User: What chemical problem does this site on the preprotein translocase subunit SecB, from a Clostridiales bacterium, pose for a nanobody?

Model: The site spans strands and an adjoining loop, mixing small hydrophobic side chains with polar groups, lysines and an arginine. A binder has to cover the greasy parts without stranding the charges beside them. All the structures and binding effects here come from computation, with no measurement behind them.

User: The target is: MPTTSFKGYNIVEFSFANKLPPGAQIQLENKYQFNVKYASNKTCVGEMSIRVADRSNAESFFVSLLLRGVFTFTPGTAKEEIHIETYKTLFPYARAYISTVTAGAGIPPIIIPEVDIESQSIYRFDIKPKDS

The starting nanobody is: QVQLQESGGGLVQAGGSLRLSCAASGTTDNILIMGWYRQAPGKERELVAGIFDIGTPEYADSVKSRFTISRDNAKNTVYLQMNSLKPEDTAVYYCAADFLGDDGKTYWGQGTQVTVSS

Predicted structure:
């Protein structure tokens, strides 16, 4: 049985700008943040923030997304495990949303790469007891 | 000061219906889940149904298809429509509200009795 159960998501905020002239060369830079907030010993919310922007003109070309997912989890599950599972569950929805809206905006769809969650600035693996 | 006001309990014959209501007052902050628990004599309190602020419901297996939970965010009110009631549903029903945050605090109503006669 999975340690988390996905209950749904919603887009909290989305914004898009494309003010570059036609034919402009774009060099994308991606920034990801992920945080988990807890409501009880079995319920939590994952908040995924993603910004894709042109390195040189970050305010002239960007996609910014705040996505929020709601989960339950087995009581007693380590928070590190919950963060990993909830991130992996939510990431495909964020990727799909960004590719869909950029394709609908008349540009080549942007497909964001999945990053190793261990390297995220708001997320770390502390020393924890494990039964292995 | 969060307060939960329950209503709608009572006595009903098996197969009948009841609708419970619970209004939250004293806050508009971060009510992630509102829902219902029940406790029959000699048993532990158990989850009956909950509903997330995004509208997703959750039900105990014993009440699926018979109970429907809904939420009116404008009124900070949760409802439980209980259909096809069985004597096993007899219990005190408690409204509960969980807030998003690290405090983990659950707020409880005083309970309303539901009695289902055979």
């Amino acid at each position: 049985m999975p340690t988390t159960s996905f209950k749904g998501y919603n887009i909290v905020e989305f914004s898009f700008a494309n003010k570059l002239p036609p034919g402009a060369q774009i060099q994308l830079e991606n920034k990801y943040q992920f945080n988990v907030k807890y409501a009880s010993n079995k319920t939590c919310v994952g908040e995924m923030s993603i910004r894709v922007a042109d390195r040189s003109n970050a305010e002239s070309f960007f996609v910014s997304l705040l996505l929020r997912g709601v989960f339950t989890f087995t009581p007693g599950t380590a928070k590190e495990e919950i963060h990993i599972e909830t991130y992996k569950t939510l990431f495909p929805y964020a990727r799909a949303y960004i590719s869909t809206v950029t394709a609908g905006a008349g540009i080549p769809p942007i497909i964001i790469p999945e990053v190793d969650i261990e390297s995220q600035s708001i997320y770390r693996f502390d020393i924890k007891p494990k039964d292995s | 000061q969060v307060q939960l006001q329950e209503s709608g309990g009572g006595l009903v014959q098996a197969g009948g219906s009841l609708r419970l209501s619970c209004a939250a007052s004293g806050t508009t902050d971060n009510i992630l889940i509102m829902g219902w628990y029940r406790q029959a004599p000699g048993k532990e309190r158990e989850l009956v149904a909950g509903i997330f602020d995004i509208g997703t419901p959750e039900y105990a297996d014993s009440v699926k298809s018979r109970f429907t939970i809904s939420r009116d965010n404008a009124k900070n009110t949760v409802y439980l429509q209980m259909n096809s009631l069985k004597p096993e549903d007899t219990a005190v029903y408690y409204c509960a509200a969980d807030f998003l945050g690290d405090d983990g605090k659950t707020y409880w109503g005083q309970g309303t009795q539901v009695t289902v006669s055979s």

Numbering runs sequentially along each chain, not by an antibody scheme. Each variant is compared with the template, the best design so far. What comes of changing the binder's aspartate 53 to asparagine, in CDR2, together with aspartate 98 to serine, in CDR3?

Model: This variant is a poorer predicted binder, so the starting design remains the template. Asp53 forms a salt bridge with the target's Arg68, while Asp98 only grazes its Ala39 and Ser40. The variant has no reliable placement. Losing the charge pair is a plausible cause, but the two replacements cannot be judged separately.

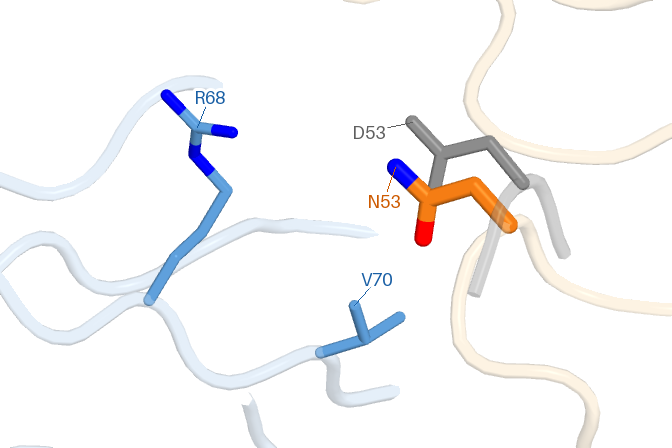
Aspartate 53 to asparagine near the target's Arg68 and Val70, with the old side chain gray, the new one orange and target residues blue. The close-ups each come from a single predicted structure, whose polar contacts are dashed; a bond that most other predictions lack is treated as absent in the text.

User: What about proline 57 to threonine, in CDR2?

Model: It is predicted to bind better and becomes the template. Neither residue keeps a contact with the target, but others gain: the binder's Leu32 packs against the target's Cys44, its Asp98 rests on Ala39, and its framework Tyr37 hydrogen bonds to Lys42. Removing proline's rigid ring may let the nanobody settle differently.

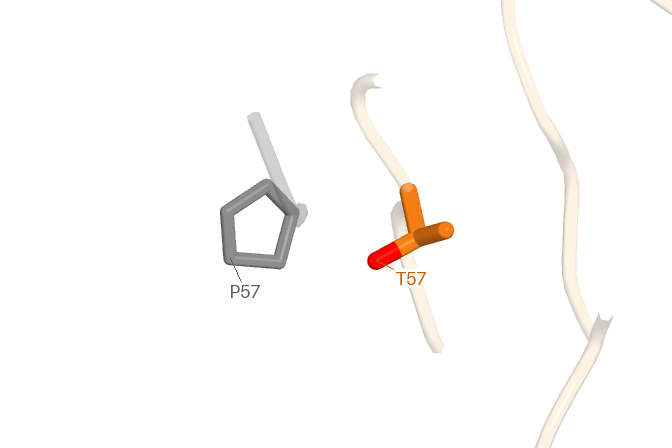
Proline 57 to threonine, with no target residue near enough to draw.

User: And lysine 105 to glutamate, in CDR3?

Model: Predicted binding is far worse, and the template keeps its lysine. Lys105 makes a salt bridge with the target's Asp131. Glutamate would turn that attraction into repulsion, which may be why the variant finds no dependable binding position.

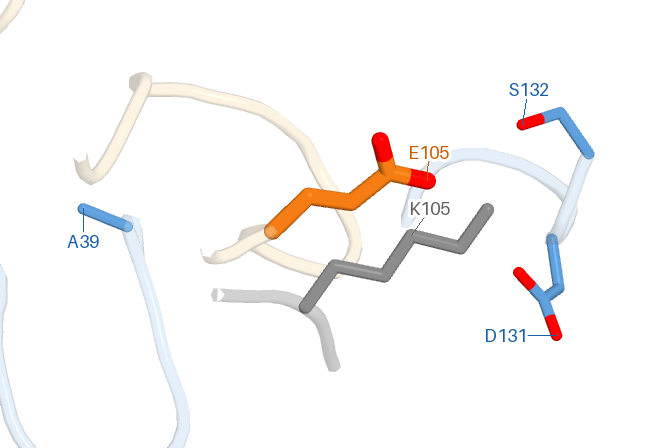
Lysine 105 to glutamate, overlaid on the template's pose, with the target's Ala39, Asp131 and Ser132.

User: How does aspartate 102 to asparagine fare, in the same loop?

Model: Predicted binding is about the same, so the template stays. Asp102 just brushes the target's Pro129, and asparagine has no lasting contact. The negative charge seems to matter little at this edge of the interface.

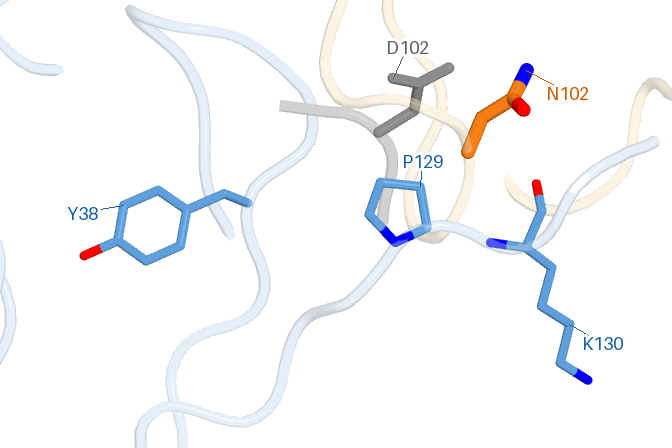
Aspartate 102 to asparagine near the target's Tyr38, Pro129 and Lys130.

User: What does threonine 106 to lysine do, further along CDR3?

Model: It gives a poorer predicted binder and is dropped. Thr106 makes only glancing contact with the target's Ser40, yet with lysine the complex becomes uncertain. So light a contact does not explain the result, though a long, positive side chain may be unwelcome near a lysine-rich surface.

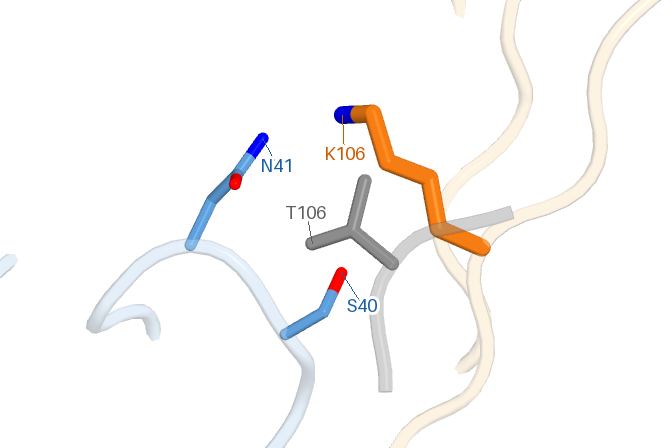
Threonine 106 to lysine beside the target's Ser40 and Asn41.

User: And leucine 100 to phenylalanine, in the middle of CDR3?

Model: The variant is predicted to bind much worse, so leucine stays. Leu100 nestles against the target's Lys37, Ala39 and Val45, where the lysine's hydrocarbon stem can serve as hydrophobic surface. With phenylalanine, no convincing arrangement emerges. The ring is hydrophobic too, so size or shape is the likely problem.

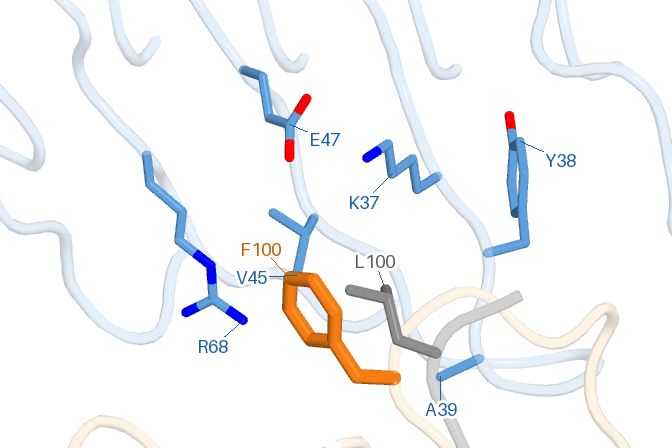
Leucine 100 to phenylalanine, overlaid on the template's pose, with the target's Lys37, Tyr38, Ala39, Val45, Glu47 and Arg68.

User: What about phenylalanine 52 to tyrosine, in CDR2, combined with glycine 101 to isoleucine, in CDR3?

Model: Together they make a far poorer predicted binder, and neither is kept. Phe52 lies against the target's Lys7, Val70 and Thr72, while Gly101 forms a backbone-to-backbone hydrogen bond with its Tyr38. The variant cannot be placed with confidence, and this pair alone does not show which replacement is responsible.

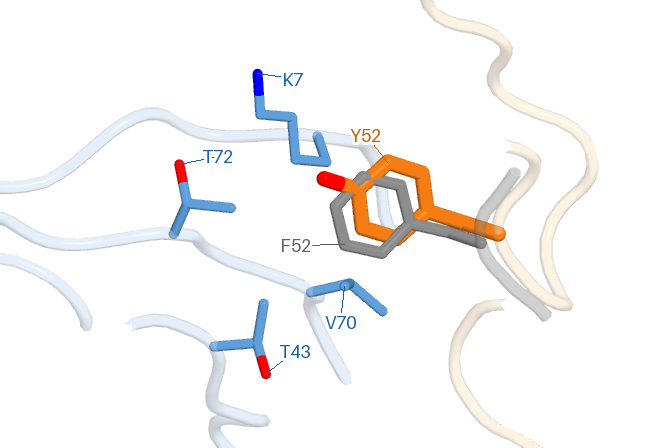
Phenylalanine 52 to tyrosine among the target's Lys7, Thr43, Val70 and Thr72.

User: And glycine 101 to isoleucine by itself?

Model: That is predicted to bind worse than the template, though by less than the pair, and is not adopted. The backbone hydrogen bond gives way to faint contact with the target's Tyr38 and Ala39. Isoleucine branches close to the backbone and may restrict this loop's shape while offering little packing in return.

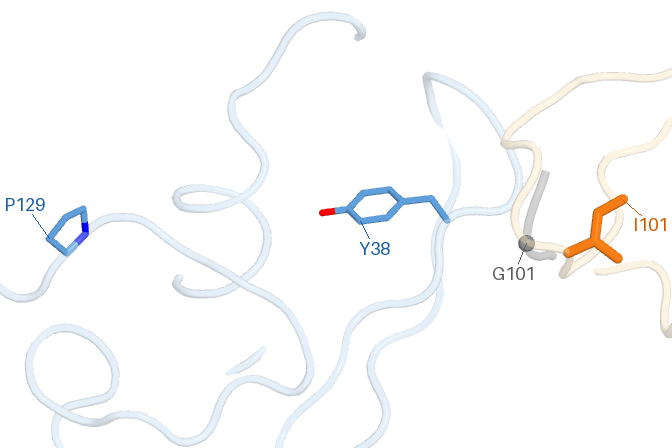
Glycine 101 to isoleucine near the target's Tyr38 and Pro129.

User: What happens with isoleucine 54 to arginine, in CDR2?

Model: The result is a much poorer predicted binder, leaving the template as it is. Ile54 covers the target's Gly8 and Val70, and the arginine variant has no well-defined position. It probably sacrifices a compact hydrophobic fit while bringing positive charge near the target's Lys7 and Arg68.

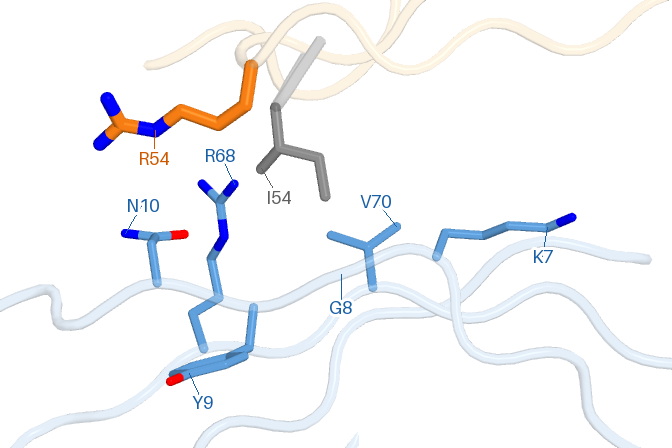
Isoleucine 54 to arginine with the target's Lys7, Gly8, Tyr9, Asn10, Arg68 and Val70.

User: And glutamate 58 to asparagine, also in CDR2?

Model: It is predicted to bind far worse and is set aside. In the template, Glu58 forms a salt bridge with the target's Lys7. Asparagine is shorter and neutral, so it cannot supply that charge pair, which may be why the binding position becomes doubtful.

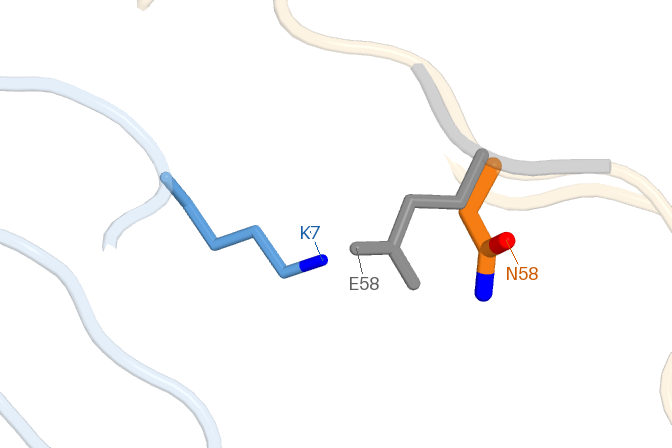
Glutamate 58 to asparagine beside the target's Lys7.

User: How about phenylalanine 99 to proline with glycine 101 to lysine, both in CDR3?

Model: The pair makes a better predicted binder, and both enter the template. The contacts do not explain this. Phe99 skims the target's Tyr38 and Ala39, and proline skims only Ala39. Lys101 hardly reaches Tyr38, losing glycine's backbone hydrogen bond, and the binder's Asp98 stops packing on Ala39. Proline might steady the loop, but neither replacement can take the credit alone.

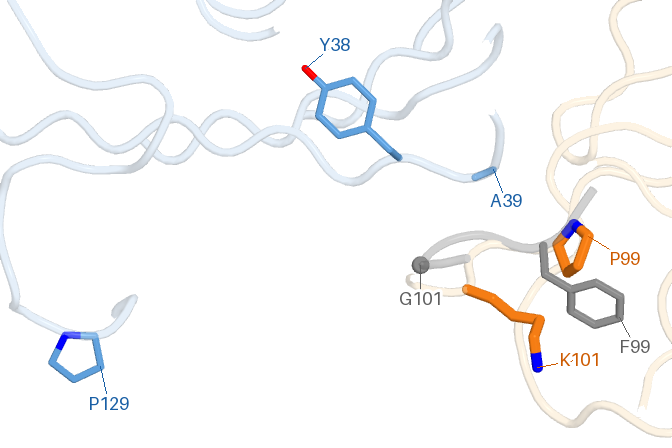
Phenylalanine 99 to proline and glycine 101 to lysine near the target's Tyr38, Ala39 and Pro129.

User: What does glycine 104 to glutamate do in that loop?

Model: This variant is predicted to bind better and takes over as the template. Gly104 only brushes the target's Ala39, Ser40 and Asn41. Glutamate packs against Tyr38 and Ser40 and reaches Lys79, on a target helix, to form a salt bridge. The gain probably comes from a side chain that both fills space and meets an opposite charge.

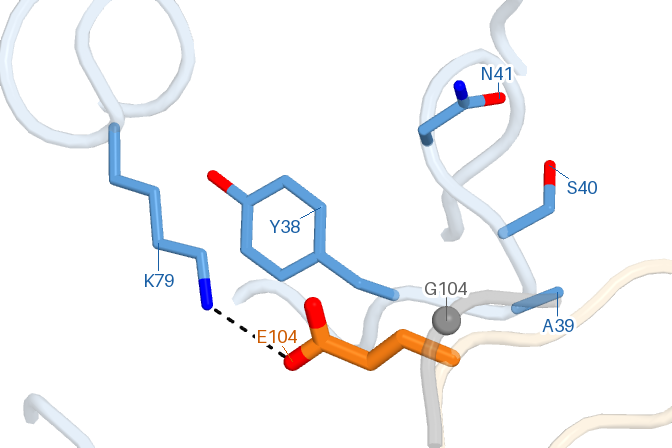
Glycine 104 to glutamate with the target's Tyr38, Ala39, Ser40, Asn41 and Lys79.

User: And aspartate 98 to histidine together with leucine 100 to phenylalanine?

Model: Predicted binding is much worse, so both are discarded. In this template, Asp98 hydrogen bonds to the target's Ser40 and Thr43 and packs on Ser40, while Leu100 still sits on Lys37, Ala39 and Val45. The variant lacks a credible placement. Phenylalanine alone is already very unfavorable in an earlier template, so histidine's share is unknown.

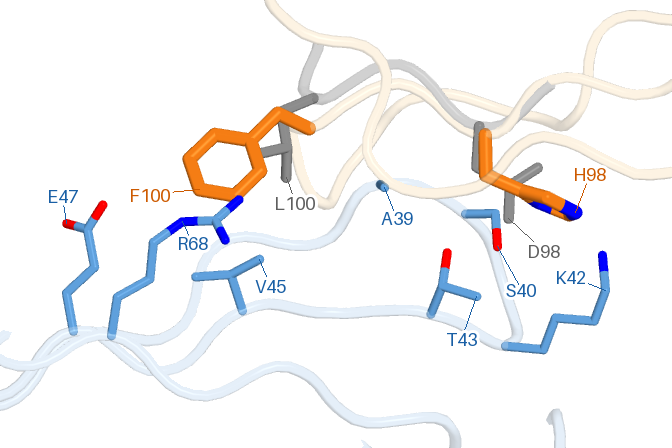
Aspartate 98 to histidine and leucine 100 to phenylalanine, overlaid on the template's pose, with the target's Ala39, Ser40, Lys42, Thr43, Val45, Glu47 and Arg68.

User: What about phenylalanine 52 to glutamine?

Model: It is a far poorer predicted binder, and phenylalanine stays. The ring's packing on the target's Lys7, Val70 and Thr72 gives way to an uncertain complex. A flexible, polar amide is probably a weak substitute for a broad, flat hydrophobic face.

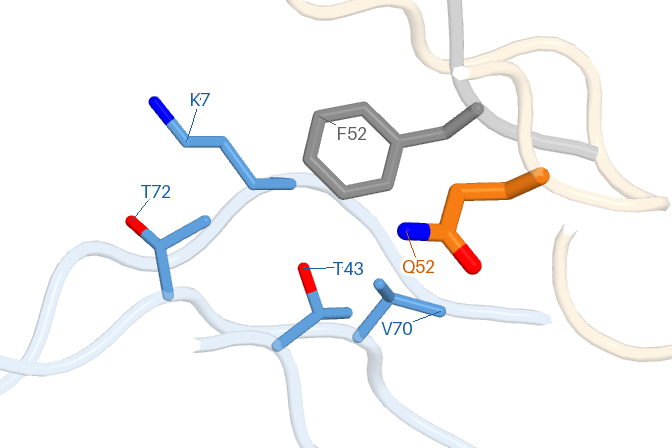
Phenylalanine 52 to glutamine among the target's Lys7, Thr43, Val70 and Thr72.

User: How does aspartate 98 to leucine fare?

Model: The variant is predicted to bind much worse and is not kept, and its position on the target is unresolved. Leucine resembles aspartate in shape, but its side chain cannot hydrogen bond to the target's Ser40 and Thr43. This suggests that the spot needs a polar partner.

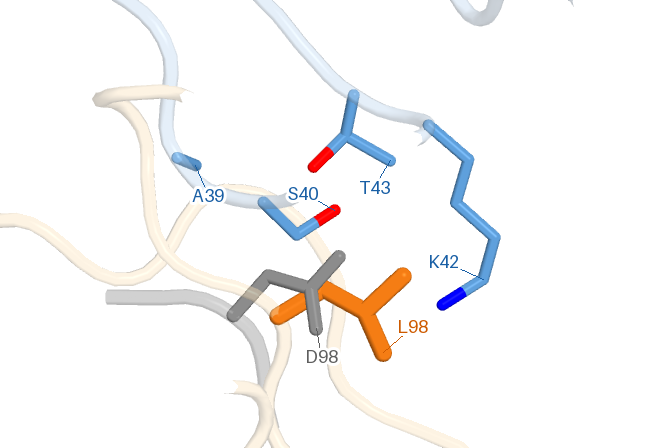
Aspartate 98 to leucine, overlaid on the template's pose, with the target's Ala39, Ser40, Lys42 and Thr43.

User: And phenylalanine 52 to tyrosine on its own?

Model: Predicted binding is far worse, so the template is unchanged. Tyrosine still packs on the target's Lys7 and Val70 but loses Thr72. The binder's Ile33 gains packing on Thr43, yet its Leu32 loses Ala39 and Cys44, and its Asp98 no longer packs on Ser40. The added hydroxyl seems to shift the wider interface. As with glutamine, extra polarity appears unwelcome here.

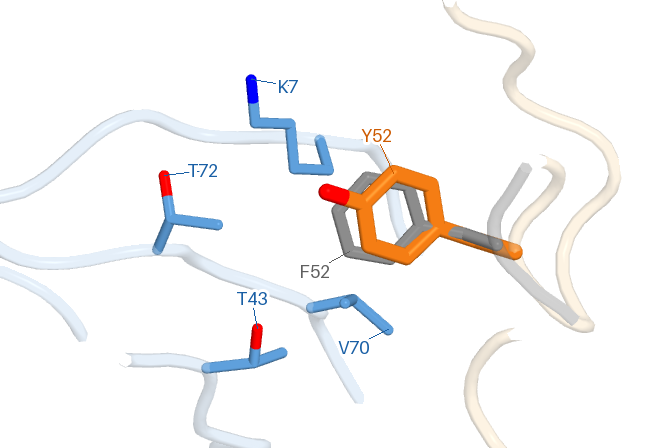
Phenylalanine 52 to tyrosine beside the target's Lys7, Thr43, Val70 and Thr72.

User: What comes of isoleucine 33 to phenylalanine, in CDR1?

Model: That yields a better predicted binder, which becomes the template. Both side chains only graze the target's Thr43, so direct contacts do not account for the gain. The ring might support the nanobody's own loops, but that is conjecture.

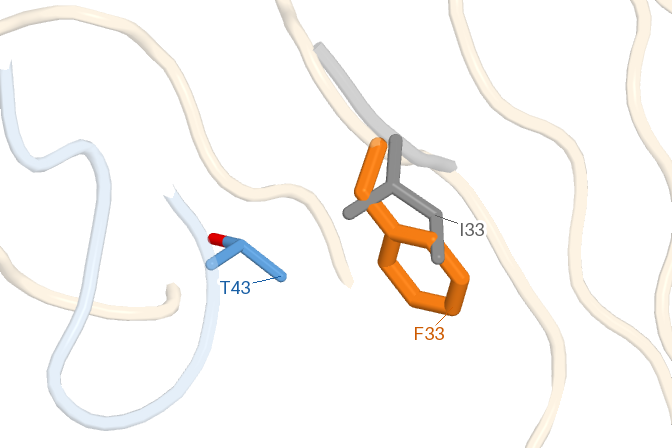
Isoleucine 33 to phenylalanine near the target's Thr43.

User: And lysine 101 to serine?

Model: It is predicted to bind about equally well, and the template retains lysine. Either residue makes only slight contact with the target's Tyr38, suggesting that neither lysine's length nor its charge is needed here.

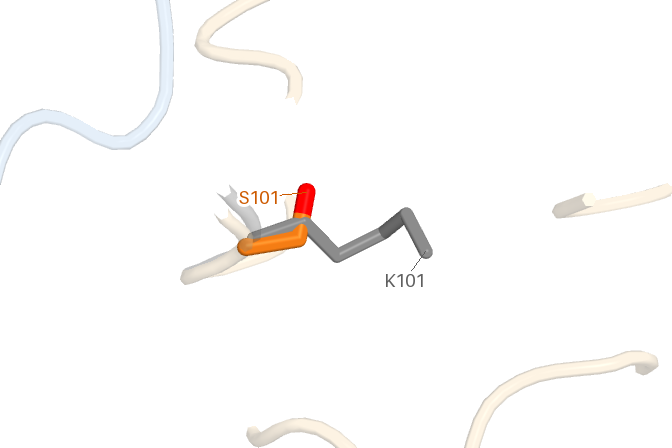
Lysine 101 to serine, with no target residue near enough to draw.

User: Which design is best overall?

Model: It is the template carrying isoleucine 33 to phenylalanine, proline 57 to threonine, phenylalanine 99 to proline, glycine 101 to lysine and glycine 104 to glutamate. It is predicted to bind far better than the start, with a confidently modelled interface.

Its sequence is: QVQLQESGGGLVQAGGSLRLSCAASGTTDNILFMGWYRQAPGKERELVAGIFDIGTTEYADSVKSRFTISRDNAKNTVYLQMNSLKPEDTAVYYCAADPLKDDEKTYWGQGTQVTVSS

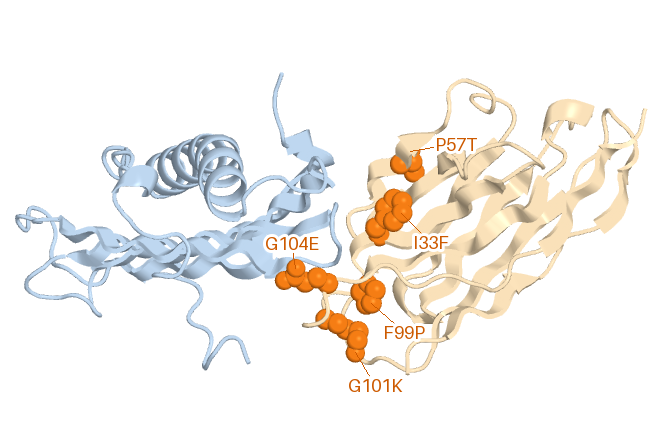
The whole final complex, with the target pale blue, the binder pale orange and side chains that differ from the start as orange spheres.

User: What does this target want from a binder?

Model: The predictions favor well-fitted hydrophobic side chains on the target's strands: the binder's Phe52 against Lys7, Val70 and Thr72, its Ile54 over Gly8 and Val70, and its Leu100 on Lys37, Ala39 and Val45. The binder's Leu32 also packs broadly, though no variant tests it.

Around these, they favor acids facing the target's positive charges, with Asp53 at Arg68, Glu58 at Lys7 and Glu104 at Lys79. The binder's Asp98 supplies hydrogen bonds to Ser40 and Thr43, and its Thr56 bonds to the backbone of Lys7. Lysine is preferred to glutamate at binder position 105, although its final contact is a backbone hydrogen bond with the target's Ala39. Thr57, Phe33 and the Pro99 and Lys101 pair are favored despite little direct contact.

In the binder, the predictions argue against added polarity at 52, arginine at 54, an aromatic ring at 100, leucine at 98, loss of the acid at 58, isoleucine at 101 and lysine at 106.